The starting design is a 120-residue nanobody set against helices and loops of a methylase, whose sequence here may be a single domain.

Target: MPRAGNCVLYEFGILMSNVHNAWMRVVAGRLETRYQYSNTVVYNNFPWCDPTVEQKAKIEQSAQSILDARKKFSDSSLAGLYDESFMPADLRKAHRENDTAVMQAYGFNIKMTESECVAELFKLYETLSKGE

Starting design: DVQLVESGGGLVQAGGSLRLSCAASGFPFSYSAMYWGRQAPGKGREWVSDISSNGGYTYYASSVKGRFTISRDNAKNTLYLQMNNLKPEDTALYYCVKKLSPFSDDGFVWGQGTQVTVSS

All structures, and every gain, loss or lack of change described here, are computed rather than measured. Numbering is sequential along each chain, with no antibody scheme.

Binder A33 makes a backbone-to-backbone hydrogen bond with target D50, which also forms a salt bridge with binder K99. Around them, binder Y31, Y35 and Y59 rest on target L124, V53 and E54, respectively, while binder F103 lies against target E11 and W48.

The first candidate, Y59N, replaces the CDR2 tyrosine resting on target E54. It is predicted to bind worse. No reliable pose emerges, but asparagine probably cannot replace the ring's broad surface.

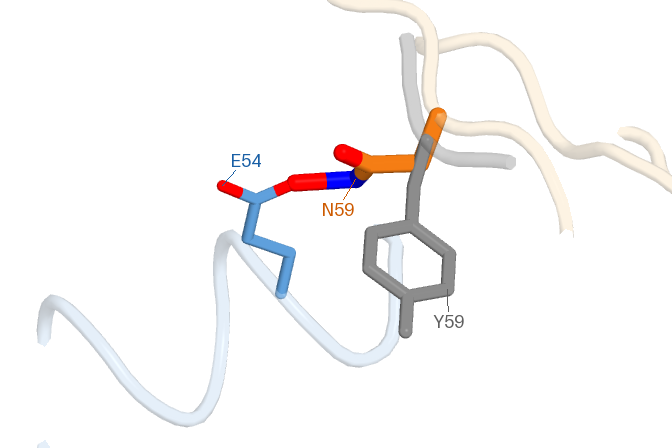
Y59N beside target E54, with the old side chain gray, the new one orange and target residues blue. In every panel, a dashed line is a polar contact in that particular model; the description keeps to bonds found in a majority of the models.

Y59H tries a smaller ring in place of the same contact with target E54. Predicted binding is much weaker. The pose is again uncertain, though the result suggests that aromaticity alone is not enough.

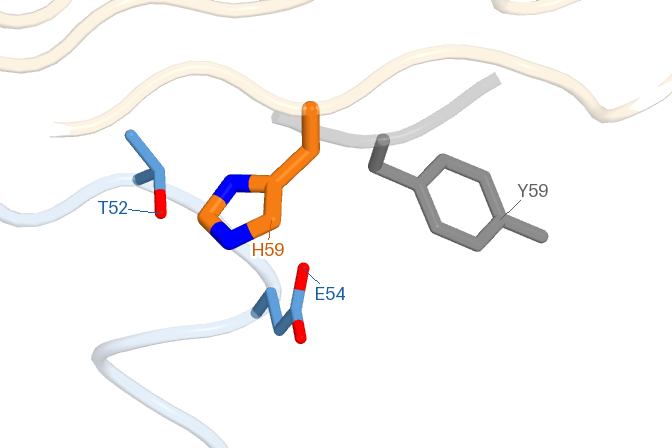
Y59H with target T52 and E54.

S32A+Y57R changes two binder residues that graze target D50 and Q55, respectively. The pair is expected to hurt badly, leaving the start as the running best. Without a dependable pose or separate variants, neither substitution can be singled out.

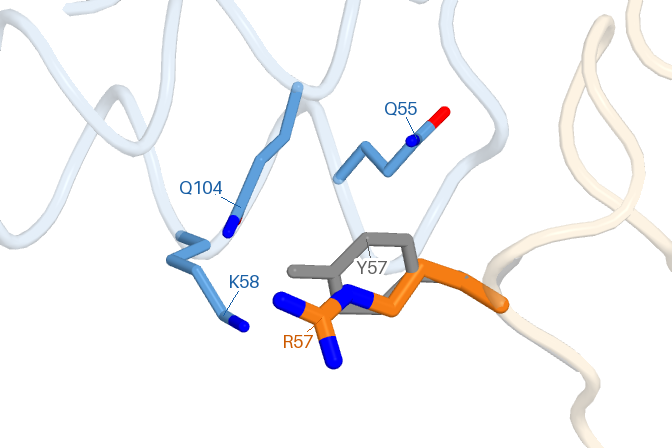
Y57R laid onto the earlier pose, with target Q55, K58 and Q104.

S53N lengthens a CDR2 serine that only brushes target A105, Y106 and G107. It is predicted to strengthen binding and joins the running best. N53 hydrogen-bonds to the backbone of target Y106, probably thanks to the amide's longer reach. This apparently outweighs losing binder N54's packing on target G107 and binder K99's hydrogen bond to target P51.

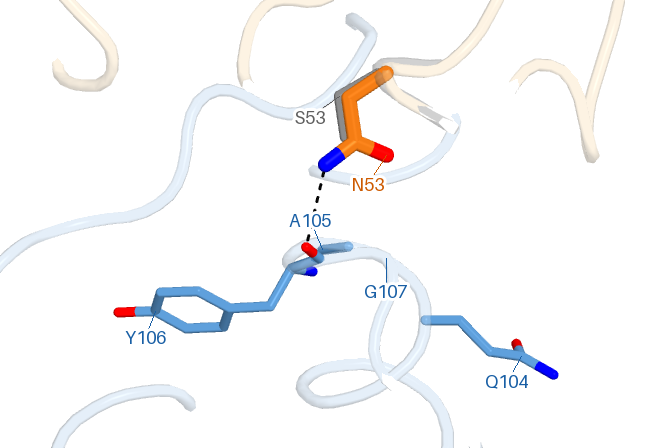
S53N with target Q104, A105, Y106 and G107.

Y59D swaps the ring lying on target E54 for an acid. Predicted binding is weaker. D59 holds no lasting contact, and binder Y57 moves from target Q104 to E54. Charge repulsion may contribute, but losing tyrosine's packing better explains all three replacements.

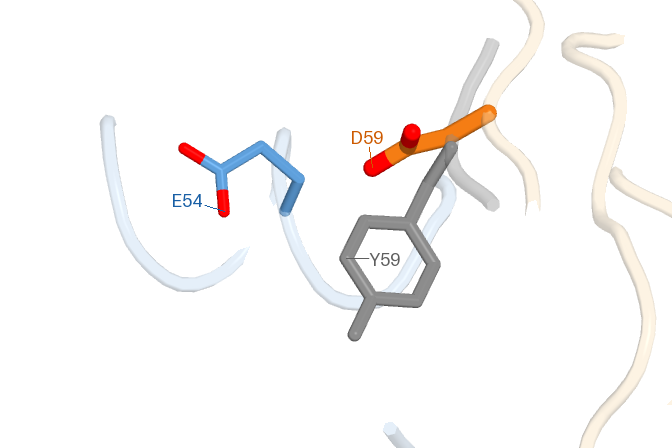
Y59D beside target E54.

N53P replaces the asparagine bonded to the backbone of target Y106. It is predicted to be very damaging, so N53 stays. No pose can be trusted, but proline cannot donate a hydrogen bond and may distort CDR2.

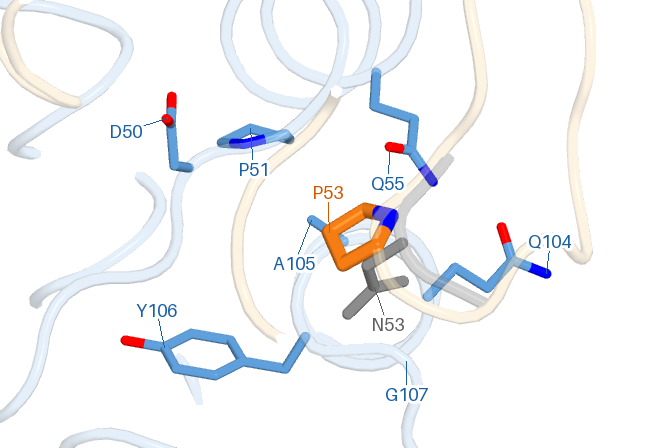
N53P with nearby target residues, including D50, Q55 and Y106.

K99R alters a CDR3 lysine that, in the running best, sits near the like charge of target K56 and lacks its original salt bridge. The candidate is predicted to bind better and is carried forward. R99 remains near K56 but forms a salt bridge with target D50. Binder K98 does too, while binder S32 hydrogen-bonds to that acid and binder Y35 to the backbone of target P51. The benefit probably comes from this whole polar network.

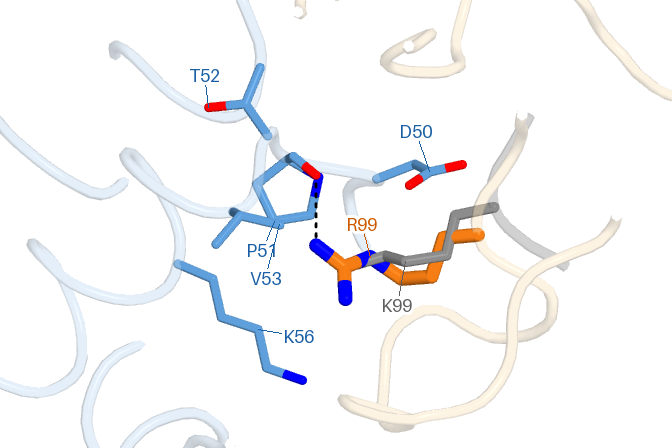
K99R with target D50, P51, T52, V53 and K56.

S104L+F108W enlarges two CDR3 residues with only glancing contacts, the serine to target K56 and the phenylalanine to target P2 and V53. Together they are expected to help, and both enter the running best. W108 settles against target V53, whereas L104 finds no steady partner. Binder P102 gains packing on target Y10 and P51, and binder Y59 on target T52. A snugger nonpolar fit is plausible, although the credit cannot be divided.

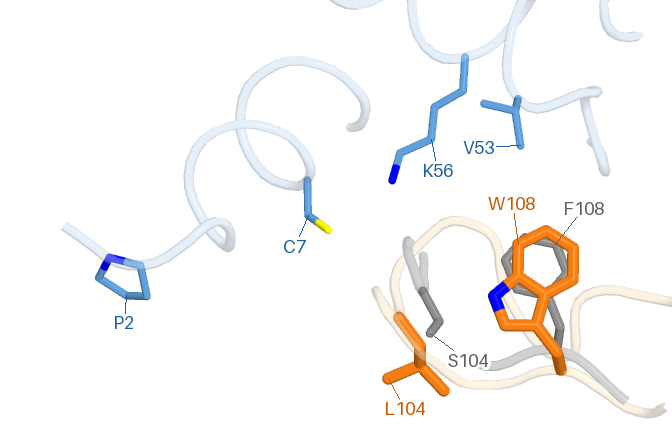
S104L+F108W with target P2, C7, V53 and K56.

I51T puts a smaller, polar residue at a CDR2 position that skims target T52. Predicted binding is about the same, and I51 is retained. Threonine touches just as lightly, which may explain the indifference, though binder Y31 adds contact with target T127.

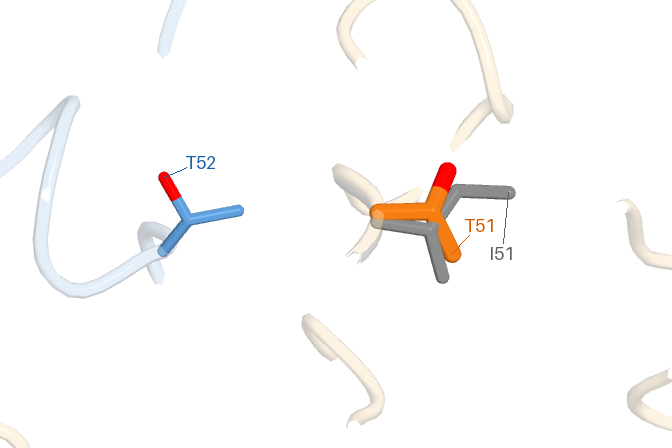
I51T beside target T52.

Y31R+R99K changes CDR1 and CDR3 together. By now binder Y31 nestles among target W48, C49, L124 and L128, hydrogen-bonding to the backbone of the first two, while R99 lies near target K56 without its salt bridge. This candidate is predicted to bind far worse. R31 keeps only the L124 contact, K99 stays near K56, and target D50 loses its bonds to binder A33 and K98. Losing the well-seated ring is a likely cause, but the pair also reverses an earlier gain.

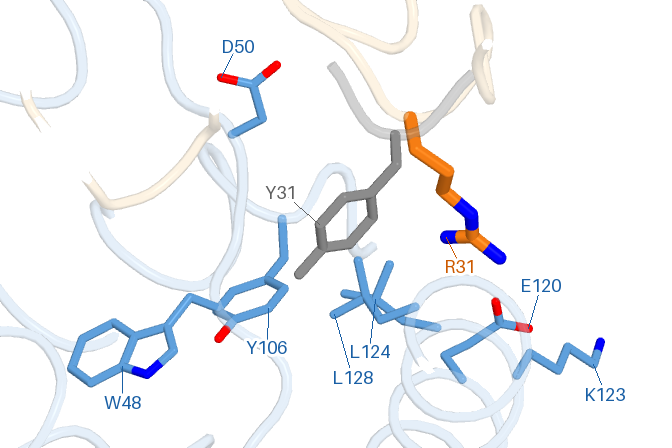
Y31R with surrounding target residues, including W48, D50, L124 and L128.

N54S+D105E alters a CDR2 asparagine grazing target G107 and a CDR3 aspartate grazing target A4 and C7. It is predicted to weaken binding sharply. Neither new residue holds a contact, and the binder shifts on the target. Such faint original contacts do not explain so large a loss.

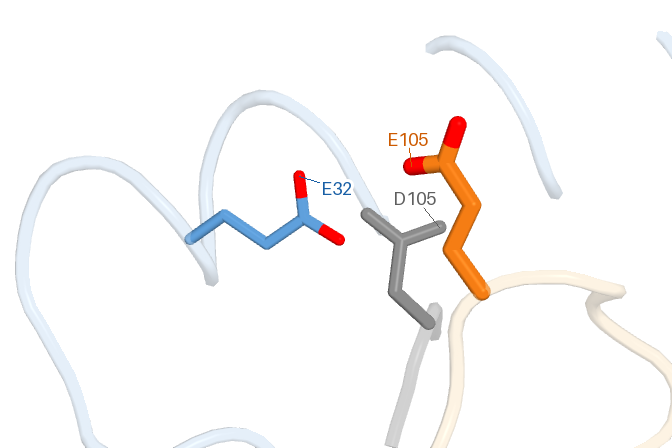
D105E near target E32, with the old binder laid onto the new pose.

Y35V shrinks a CDR1 tyrosine that covers target V53 and hydrogen-bonds to its backbone. The substitution is expected to hurt and is dropped. Valine makes neither contact, presumably because it is short and has no hydroxyl. New contacts elsewhere, including binder W47 against target V53, apparently do not compensate.

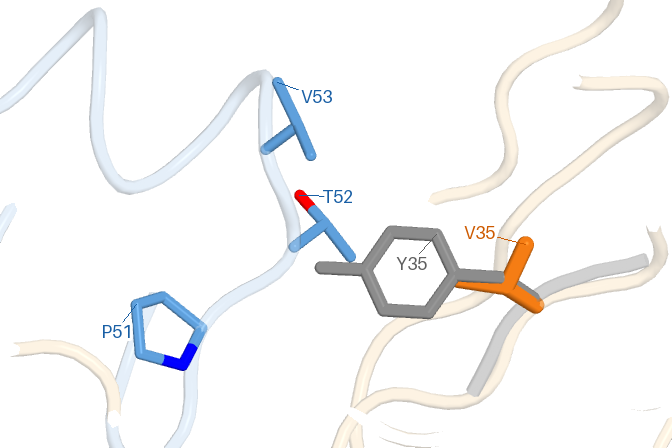
Y35V with target P51, T52 and V53.

Y57Q replaces a CDR2 tyrosine that leans on target Q104 and hydrogen-bonds to it. It is predicted to be tolerated, with no clear gain, so Y57 stays. Q57 makes the same kinds of contact with target Q55 instead, which looks like an even trade between polar partners.

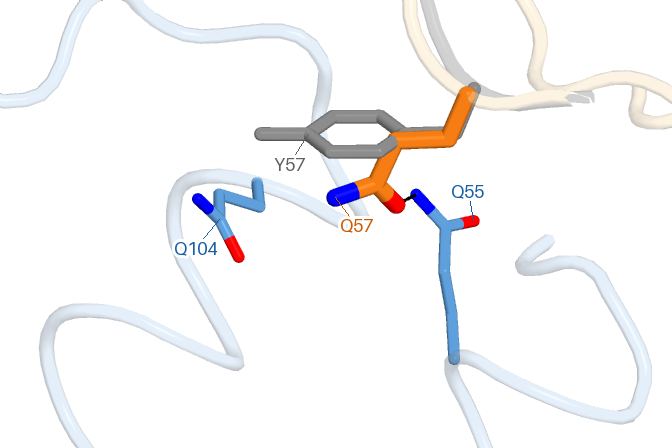
Y57Q with target Q55 and Q104.

G107D adds an acid at a CDR3 position with no stable target contact. Predicted binding is essentially unchanged, and the glycine is kept. D107 also finds no partner, suggesting there is room to spare. A salt bridge appears between binder D105 and target K56 without evident benefit.

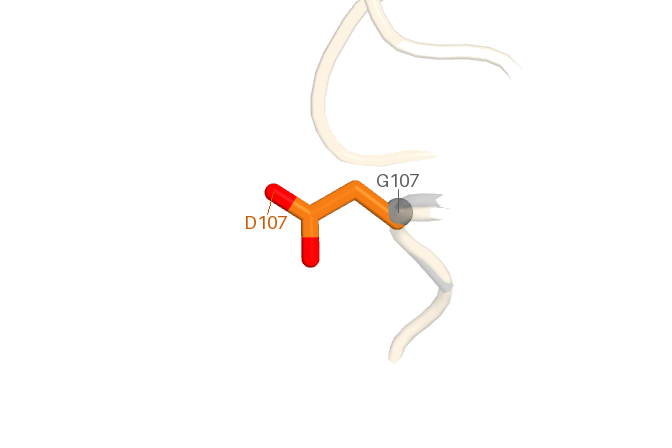
G107D, with no target residue close enough to draw.

K98S removes the CDR3 lysine paired with target D50. Predicted binding is far weaker, so K98 stays. Serine makes no lasting contact and the binder adopts a different pose, suggesting that the salt bridge helps fix its orientation.

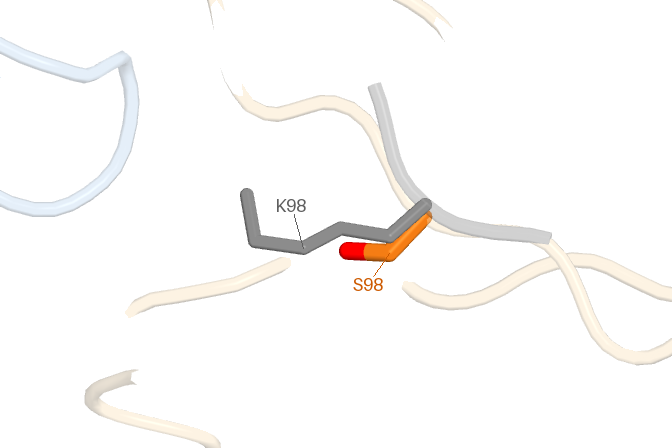
K98S with the old binder laid onto the new pose and no target residue close enough to draw.

S52A takes the hydroxyl from a CDR2 serine lightly touching target T52 and Q55. It is predicted to bind about as well, and the running best stands. Alanine keeps the same faint contacts, so the hydroxyl probably contributes little.

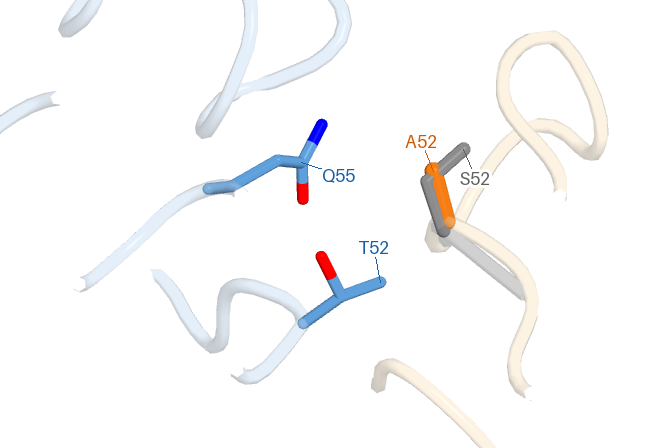
S52A with target T52 and Q55.

The best design overall carries S53N+K99R+S104L+F108W. It is predicted to bind far better than the start, with moderate confidence in the modelled interface.

Final design: DVQLVESGGGLVQAGGSLRLSCAASGFPFSYSAMYWGRQAPGKGREWVSDISNNGGYTYYASSVKGRFTISRDNAKNTLYLQMNNLKPEDTALYYCVKRLSPFLDDGWVWGQGTQVTVSS

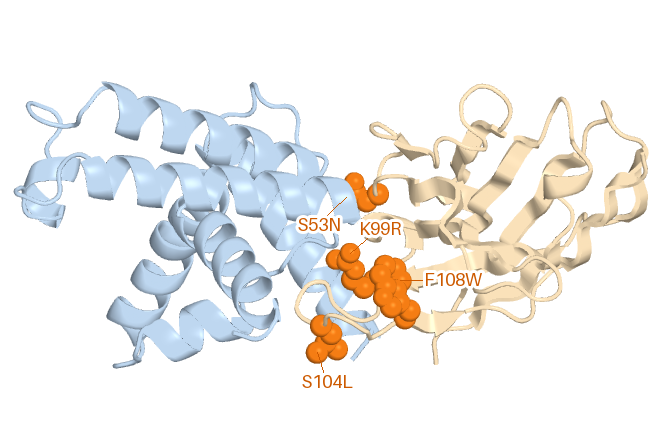
The final complex, with the target pale blue, the binder pale orange and side chains that differ from the start as orange spheres.

The predictions favor a binder built around the target stretch from W48 to E54. Target D50 calls for a positive partner at binder K98, supported by hydrogen bonds from binder S32 and the A33 backbone. Arginine is preferred to lysine at binder position 99, perhaps indirectly, since its own salt bridge does not persist. Tyrosine suits binder positions 35 and 59, and probably 31, offering broad packing and, at 31 and 35, hydrogen bonds to the target backbone. Asparagine at binder position 53 reaches the backbone of target Y106. In CDR3, P102 and F103 cover the patch around target Y10, and W108, favored together with L104, covers target V53.

Binder positions 51, 52, 57 and 107 each tolerate the single substitution tried. The predictions argue against replacing tyrosines 31, 35 and 59, removing the charge at 98 or putting proline at 53. They also disfavor S32A+Y57R and N54S+D105E, so a light contact is no guarantee that a residue is free to change.